# Editing a minibinder against a DjlA domain protein

The target was the co-chaperone DjlA N-terminal domain-containing protein from Alphaproteobacteria.

Target sequence: MPASPEAISPARGRAMTAAMNAVSAEVLLLLRLALTDEAIGSREADVLRRFAASVLKFSDDEVAEIMSALEDLALEVDIMQARANFRQMSHERRLILAETLFELAMRDAELGCRAERLTTRVCDVLALGAEDVAHLSG

Starting binder: SKEKISKKFNKVLKYIEKNKKIAVKEIKEFPEDFDPEDIKLIYSIFALSYKFVSNLKKSALSR

Here is the predicted structure of the unmutated complex.
Amino acid sequence: MPASPEAISPARGRAMTAAMNAVSAEVLLLLRLALTDEAIGSREADVLRRFAASVLKFSDDEVAEIMSALEDLALEVDIMQARANFRQMSHERRLILAETLFELAMRDAELGCRAERLTTRVCDVLALGAEDVAHLSG
Amino acid sequence: SKEKISKKFNKVLKYIEKNKKIAVKEIKEFPEDFDPEDIKLIYSIFALSYKFVSNLKKSALSR
Repeated sequence: MPASPEAISPARGRAMTAAMNAVSAEVLLLLRLALTDEAIGSREADVLRRFAASVLKFSDDEVAEIMSALEDLALEVDIMQARANFRQMSHERRLILAETLFELAMRDAELGCRAERLTTRVCDVLALGAEDVAHLSG
Repeated sequence: SKEKISKKFNKVLKYIEKNKKIAVKEIKEFPEDFDPEDIKLIYSIFALSYKFVSNLKKSALSR
């Protein structure tokens, strides 16, 4: 076997891409909560649509459906349940979600420019300390 | 209203299932391309993502 079978394994690449597509709904919800605790405004909605389309590679129809579901989270109960669901995850899972969001957010110029505030908010949503994610700023 | 909310969440759940089927097919067709950690991570991702969205759906419909 070559020293880097990953580099020549399209099957592994396709499976990991499919897994990342499934994570995308969680990552988008995490970004939604990190942007605001209140109902999303037009600016937040534009950021979320762009992130879903350009970074997470959702189709136009998928973006419309996910954004509609995120707007239905405007009710306080749904937002509190979403935060509770994130905090009930294992520490390791919460770290993976944070790492995934930060890696993808660097692909968006607006989110990248606001990385420090985004990091603070994501750590708040996921109940992580700044030390837990310090290595991701590099 | 509850029917419209359910349809929206079900579309997200179907997207997760579609991608799970893609990943599972690759694992089954090319098992030598995946180490055990890859397989555990991939299945864990799908199980947790599905549960997360399903729980949000339940919360939205319980109002």

All structures and binding effects described here were computed, and none has been tested by experiment.

## Trial 1: Asn15, Phe49 and Leu63

The binder received asparagine in place of Tyr15, phenylalanine in place of Ser49 and leucine in place of Arg63. Predicted affinity was lower than for the starting design, which served as the reference.

Tyr15 had rested against the target's Asn21, Phe58 and Glu62, Ser49 had hydrogen-bonded to its Glu26, and Arg63 had touched its Leu75 and Val77. The variant could not be placed reliably, so its contacts were unknown, and the edits were dropped.

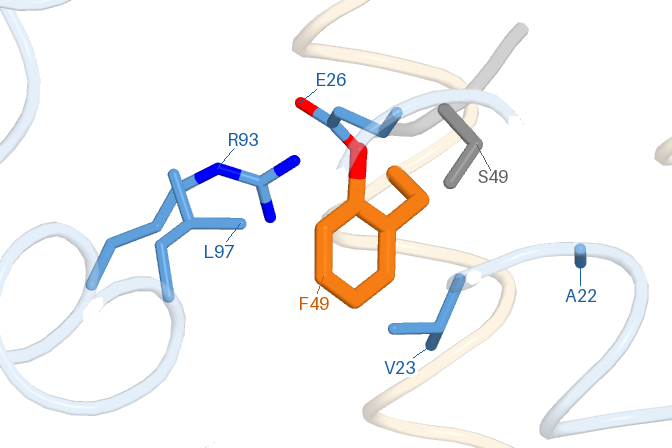
Phenylalanine (orange) in place of binder Ser49 (gray), with target Ala22, Val23, Glu26 and Arg93 in blue. Dashes in these pictures mark polar contacts in a single prediction; the discussion ignores those that don't recur across predictions.

## Trial 2: Ser15, Gly23 and Glu38

Serine in place of Tyr15, glycine in place of Ala23 and glutamate in place of Asp38 were predicted to weaken binding greatly. In the reference, Ala23 touched target Ala15 and Asp38 formed a salt bridge with target Arg12. No dependable arrangement emerged, but losing an aromatic ring and putting flexible glycine in a helix were plausible costs.

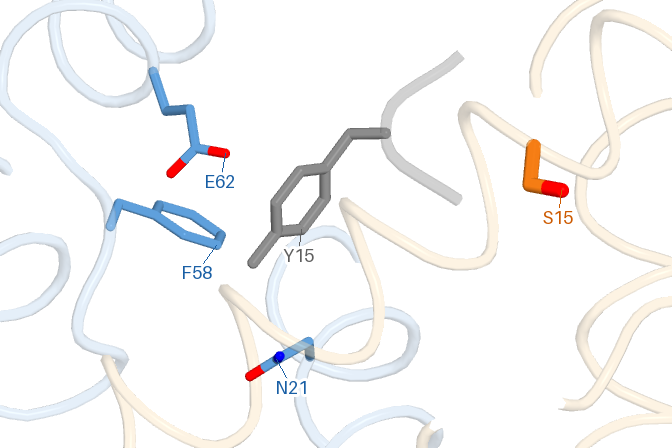
Serine in place of binder Tyr15, overlaid on the reference pose beside target Asn21, Phe58 and Glu62.

## Trial 3: Glu11 and Gly23

With glutamate in place of Lys11 and glycine in place of Ala23, predicted affinity was much lower. Lys11 had lain against target Glu65, so the edit may have brought like charges together, while glycine removed the methyl group facing target Ala15. An uncertain pose left both explanations open.

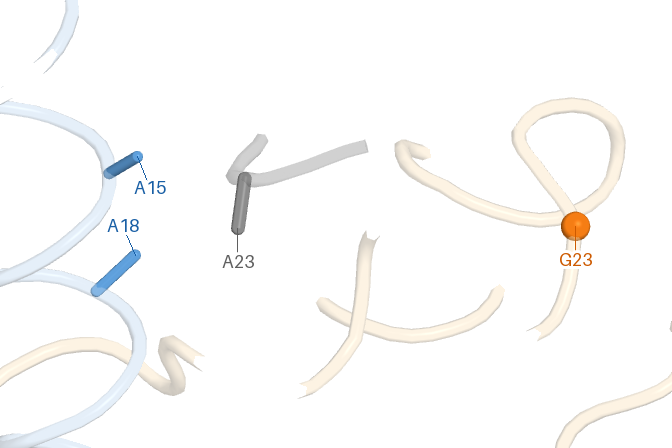
Glycine in place of binder Ala23, overlaid on the reference pose near target Ala15 and Ala18.

## Trial 4: Lys22, Tyr23 and Gln52

Lysine in place of Ile22, tyrosine in place of Ala23 and glutamine in place of Phe52 sharply lowered predicted affinity. Ile22 had touched target Ala18, and Phe52 had nestled among target Glu26, Leu29, Asn85, Phe86 and Met89. Polar replacements may have suited these largely nonpolar contacts poorly, although the model could not settle where the variant sat.

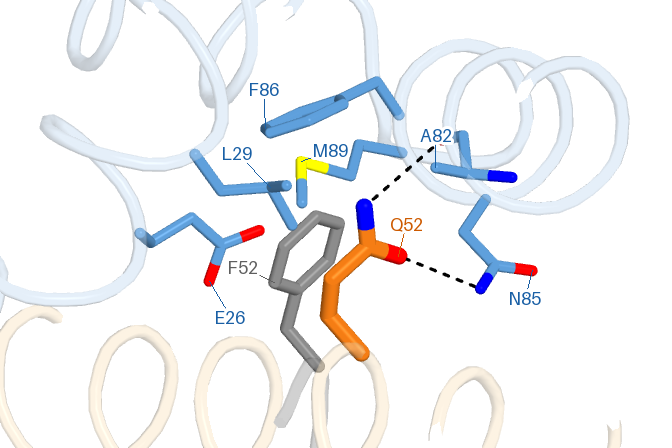
Glutamine in place of binder Phe52, among target Leu29, Asn85, Phe86 and Met89.

## Trial 5: Leu33 and Phe63

Predicted affinity was lower with leucine in place of Asp33 and phenylalanine in place of Arg63. Both edits removed charges outside the binder's helices. Asp33 had hydrogen-bonded to target Ser9, which a leucine side chain cannot do. Whether phenylalanine kept the contact with target Leu75 and Val77 was unresolved, since the pose was unreliable.

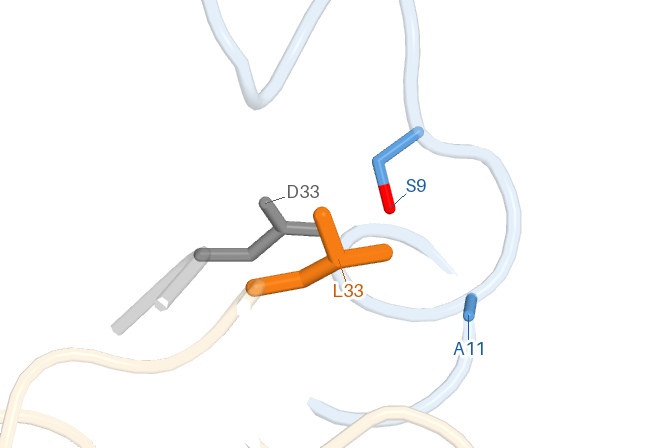
Leucine in place of binder Asp33, near target Ser9 and Ala11.

## Trial 6: Asn15 and His52

Asparagine in place of Tyr15, paired with histidine in place of Phe52, was predicted to weaken binding. The original rings had leaned on target Phe58 and Phe86, respectively. Smaller, more polar side chains probably covered those patches less well, but there was no trustworthy complex to confirm it.

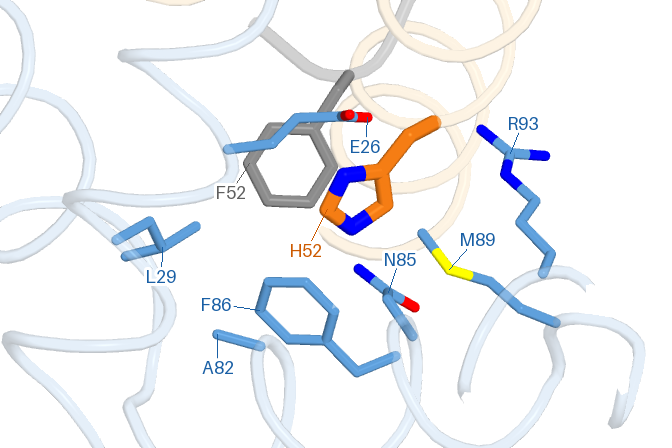
Histidine in place of binder Phe52, among target Glu26, Leu29, Phe86 and Met89.

## Trial 7: Tyr30, Leu34 and Lys56

This trial put tyrosine in place of Phe30, leucine in place of Phe34 and lysine in place of Leu56, and predicted affinity was far lower. The loop phenylalanines had together covered target Ala11, Arg12 and Ala15, while Leu56 had met target Leu29 and Ala82. A charge beside that nonpolar pair could have been costly, as could a smaller loop residue. The new contacts could not be established.

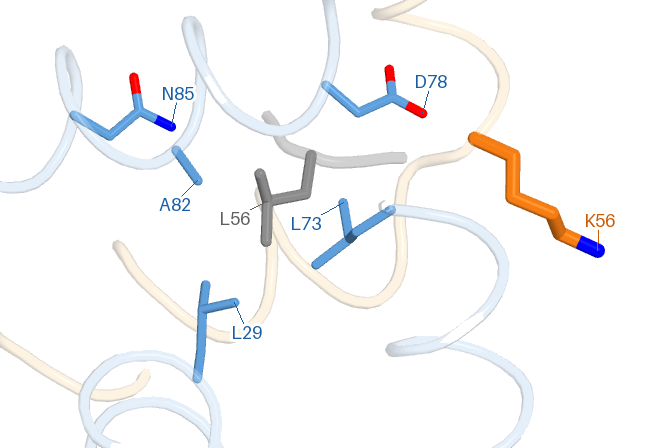
Lysine in place of binder Leu56, overlaid on the reference pose near target Leu29, Leu73 and Ala82.

## Trial 8: Val33 and Lys63

Valine in place of Asp33 and lysine in place of Arg63 lowered predicted affinity. Valine gave up the hydrogen bond to target Ser9 and only grazed target Ile8 and Arg12. Lysine merely brushed target Val77 and Asp78, where arginine had rested on target Leu75 and Val77. Keeping the positive charge thus did not preserve the packing, though either edit could have caused the decline.

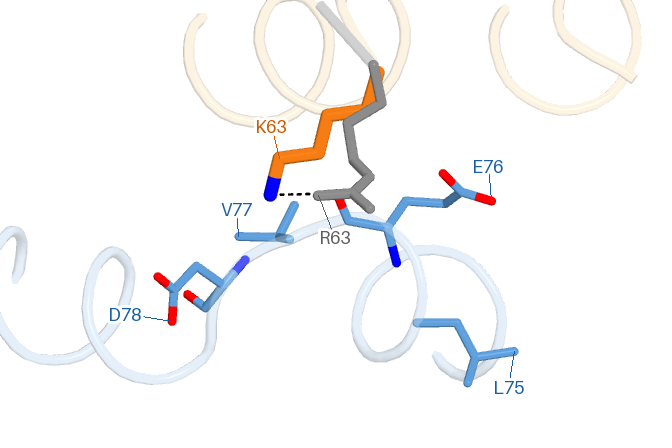
Lysine in place of binder Arg63, beside target Leu75, Val77 and Asp78.

## Trial 9: Glu23, Val26 and Leu60

Binding was predicted to weaken markedly with glutamate in place of Ala23, valine in place of Glu26 and leucine in place of Ala60. The binder's Glu26 had formed a salt bridge with target Arg14, an interaction unavailable to valine. Glutamate may also have fitted poorly against target Ala15. Ala60 had hardly reached target Asp78, and the doubtful pose revealed nothing about its replacement.

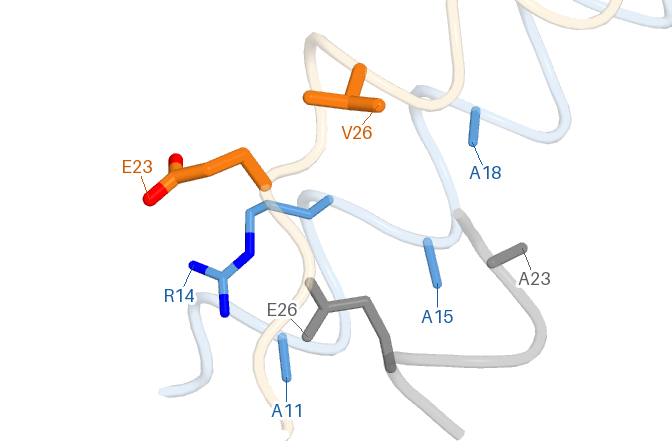
Valine in place of binder Glu26 and glutamate in place of Ala23, overlaid on the reference pose near target Ala11, Arg14 and Ala15.

## Trial 10: Thr8, Phe22 and Asp34

Threonine in place of Lys8, phenylalanine in place of Ile22 and aspartate in place of Phe34 gave lower predicted affinity. Lys8 had hydrogen-bonded to target Ser68, perhaps beyond threonine's reach. The other edits added bulk near target Ala18 and removed the ring beside target Arg12 and Ala15. Without a firm placement, their effects remained unclear.

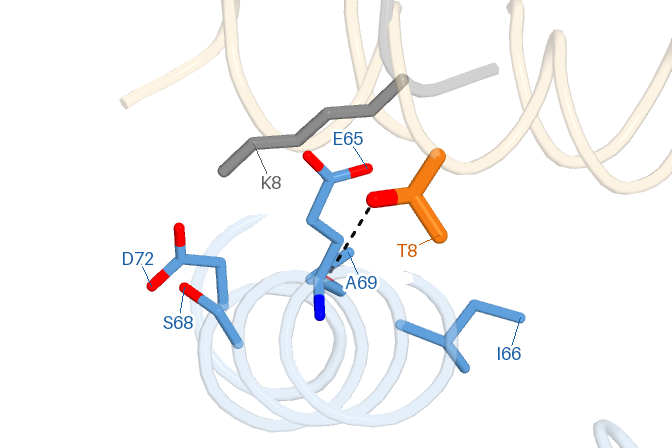
Threonine in place of binder Lys8, near target Glu65, Ser68 and Asp72.

## Trial 11: Ser15 and Glu34

Predicted affinity fell steeply with serine in place of Tyr15 and glutamate in place of Phe34. The edits removed the rings facing target Phe58 and Ala15. No convincing pose was found, and any attraction between glutamate and target Arg12 apparently did not compensate. The starting design remained the reference.

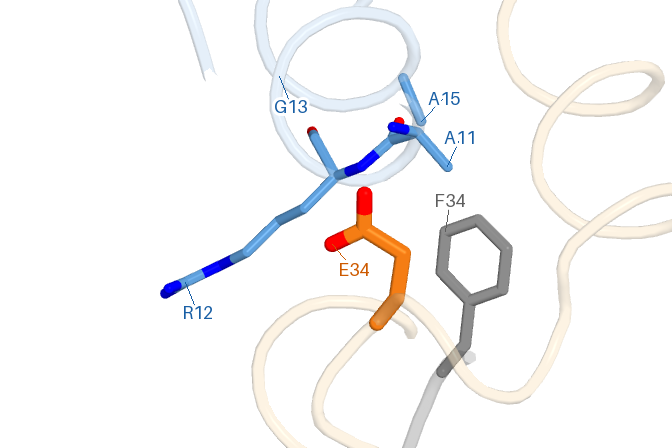
Glutamate in place of binder Phe34, beside target Ala11, Arg12 and Ala15.

## Trial 12: Trp15 and Met49

Tryptophan in place of Tyr15 and methionine in place of Ser49 were predicted to strengthen binding. Tryptophan kept contact with target Asn21 and Phe58 and exchanged target Glu62 for Ile66. Methionine lost serine's hydrogen bond but lay against target Ala22, Val23 and Glu26. Broader nonpolar contact plausibly explained the gain, although neither edit was tested alone.

Elsewhere, binder Lys8 left target Ser68 for a salt bridge with target Glu76, and binder Lys11 reached target Ala69. This variant became the reference.

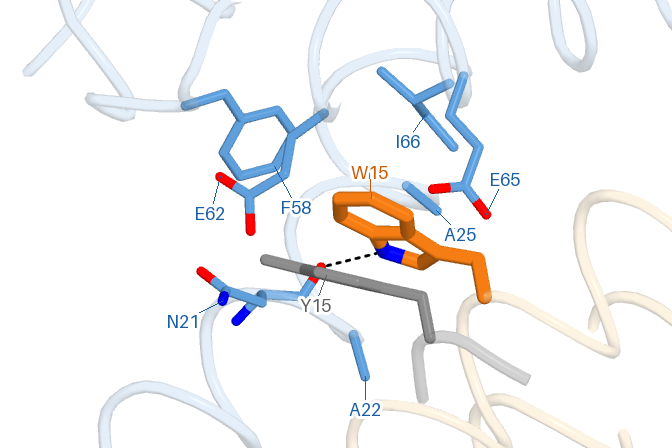
Tryptophan in place of binder Tyr15, among target Asn21, Phe58, Glu62 and Ile66.

## Trial 13: Arg18, Phe41 and Thr45

With arginine in place of Lys18, phenylalanine in place of Leu41 and threonine in place of Ile45, predicted affinity was much higher. Neither Lys18 nor Leu41 had engaged the target consistently. Arginine now formed a salt bridge with target Glu65, and phenylalanine settled against target Met16 and Met20, whose flexible, sulfur-containing side chains suit aromatic rings. Threonine traded contact with target Ala19 for packing and a hydrogen bond with target Arg93.

Binder Glu26 and Met49 also gained contact with target Ala15 and Ala25, respectively, while binder Phe52 lost touch with target Glu26. Recruiting idle positions probably helped, but the credit belonged to the edits as a group. All were carried into the new reference.

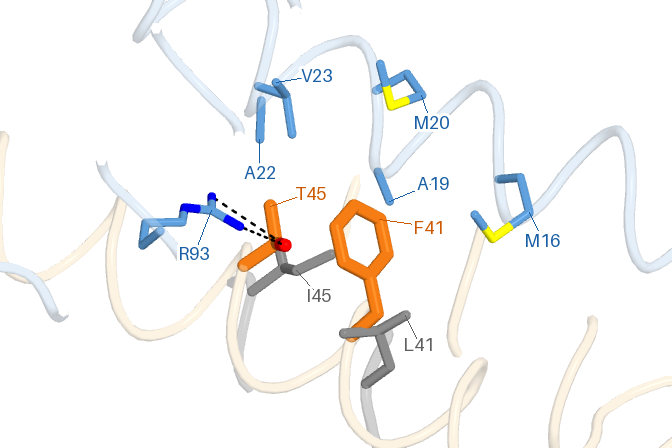
Threonine in place of binder Ile45 and phenylalanine in place of Leu41, with target Met16, Ala19, Met20 and Arg93.

## Trial 14: Tyr12 and Tyr23

Tyrosine in place of both Val12 and Ala23 was predicted to weaken binding greatly. Tyr12 pressed against target Ile66 and Ala69, which valine had only skimmed, and Tyr23 reached target Ala19 as well as Ala15. Binder Thr45 also picked up target Ala22 and Val23.

However, binder Asp33 lost its hydrogen bond and packing with target Ser9, and binder Glu26 no longer packed against target Arg14. The added bulk may have shifted the binder, gaining local contact at the expense of fit elsewhere. Neither edit was kept.

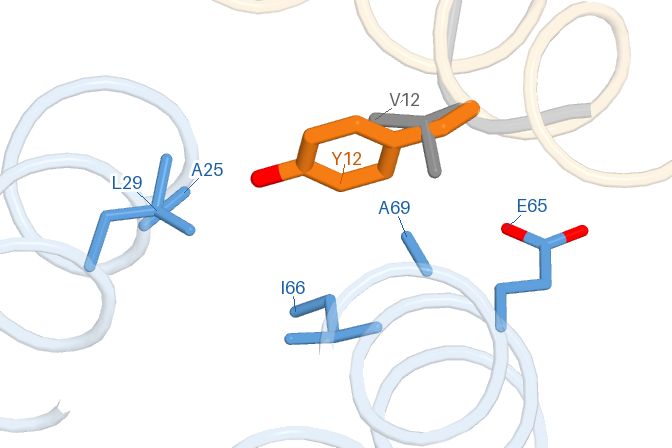
Tyrosine in place of binder Val12, near target Glu65, Ile66 and Ala69.

## Trial 15: Tyr15, Phe48 and Ala49

Tyrosine in place of Trp15, phenylalanine in place of Leu48 and alanine in place of Met49 left predicted affinity far lower. In the current reference, Trp15 reached target Ala25 and Ile66 and hydrogen-bonded to target Glu62, all of which tyrosine failed to do. Alanine kept target Ala22 but lost target Ala25 and Glu26.

Phe48 touched target Arg93 as leucine had, and binder Asp38 gained contact with target Met16. The smaller side chains at 15 and 49 therefore seemed the likelier cause. The reference was unchanged.

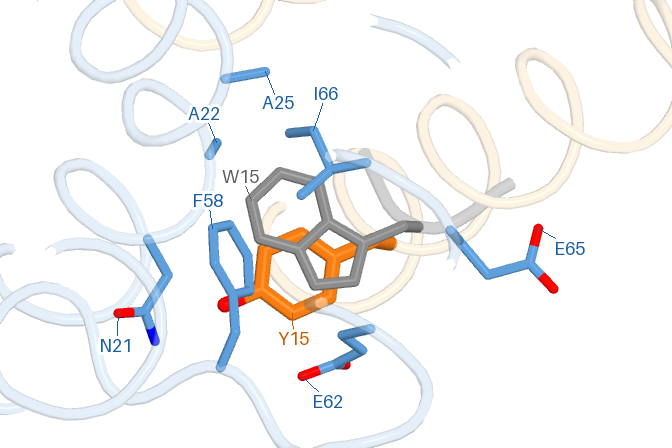
Tyrosine in place of binder Trp15, among target Ala25, Phe58, Glu62 and Ile66.

## Trial 16: Lys48 and Met56

Predicted affinity was much lower with lysine in place of Leu48 and methionine in place of Leu56. Methionine retained target Gln81 and Ala82 and added target Leu29, Leu73, Val77 and Asn85. Lysine, however, lost leucine's contact with target Arg93, and binder Thr45 lost its hydrogen bond to that same residue, amid smaller packing shifts elsewhere. Repulsion between lysine and arginine may have outweighed methionine's wider reach, though the edits were not separated. Both were discarded.

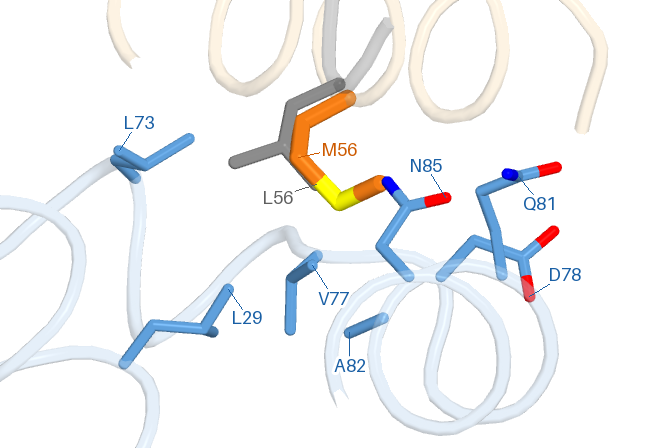
Methionine in place of binder Leu56, among target Leu29, Leu73, Val77, Gln81 and Ala82.

## The resulting design

The best design came from trial 13 and had far higher predicted affinity than the start. It carried Trp15, Arg18, Phe41, Thr45 and Met49, and its interface was modeled with confidence.

Final binder: SKEKISKKFNKVLKWIERNKKIAVKEIKEFPEDFDPEDIKFIYSTFALMYKFVSNLKKSALSR

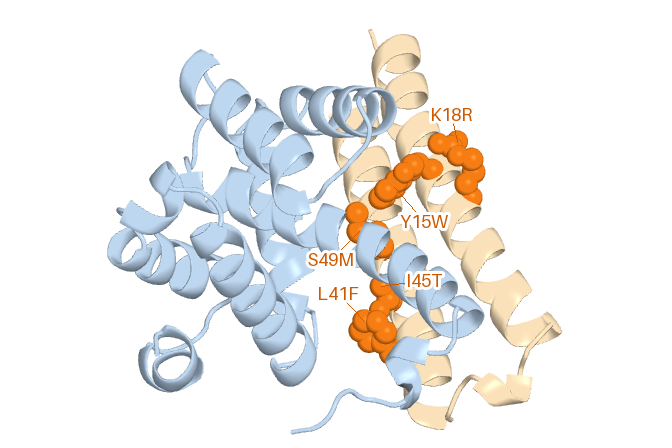
The whole final complex, with the target pale blue, the binder pale orange and side chains that differ from the start as orange spheres.

## What this target wanted from a binder

The predictions favored large hydrophobic side chains on both binder helices: tryptophan at 15 against target Phe58 and Ile66, phenylalanine at 41 against target Met16 and Met20, methionine at 49 over target Ala22 and Ala25, and phenylalanine at 52 beside target Leu29, Phe86 and Met89. In the binder's loop, they favored keeping the ring of Phe34.

Around this packing, the preferred design matched polar partners. Binder Arg18, Glu26, Asp38 and Arg63 formed salt bridges with target Glu65, Arg14, Arg12 and Asp78, respectively. Binder Asp33 hydrogen-bonded to target Ser9, while binder Thr45 and Leu48 gave target Arg93 uncharged neighbors.

The predictions disfavored small polar residues at binder position 15, polar replacements for Phe34 or Phe52, nonpolar replacements for Asp33, and lysine at 48 or 56. Every variant that replaced binder Ala23 fared much worse, suggesting that a small, helix-forming residue best suited the spot opposite target Ala15. Because edits always came in groups, each of these single-position preferences remained an inference.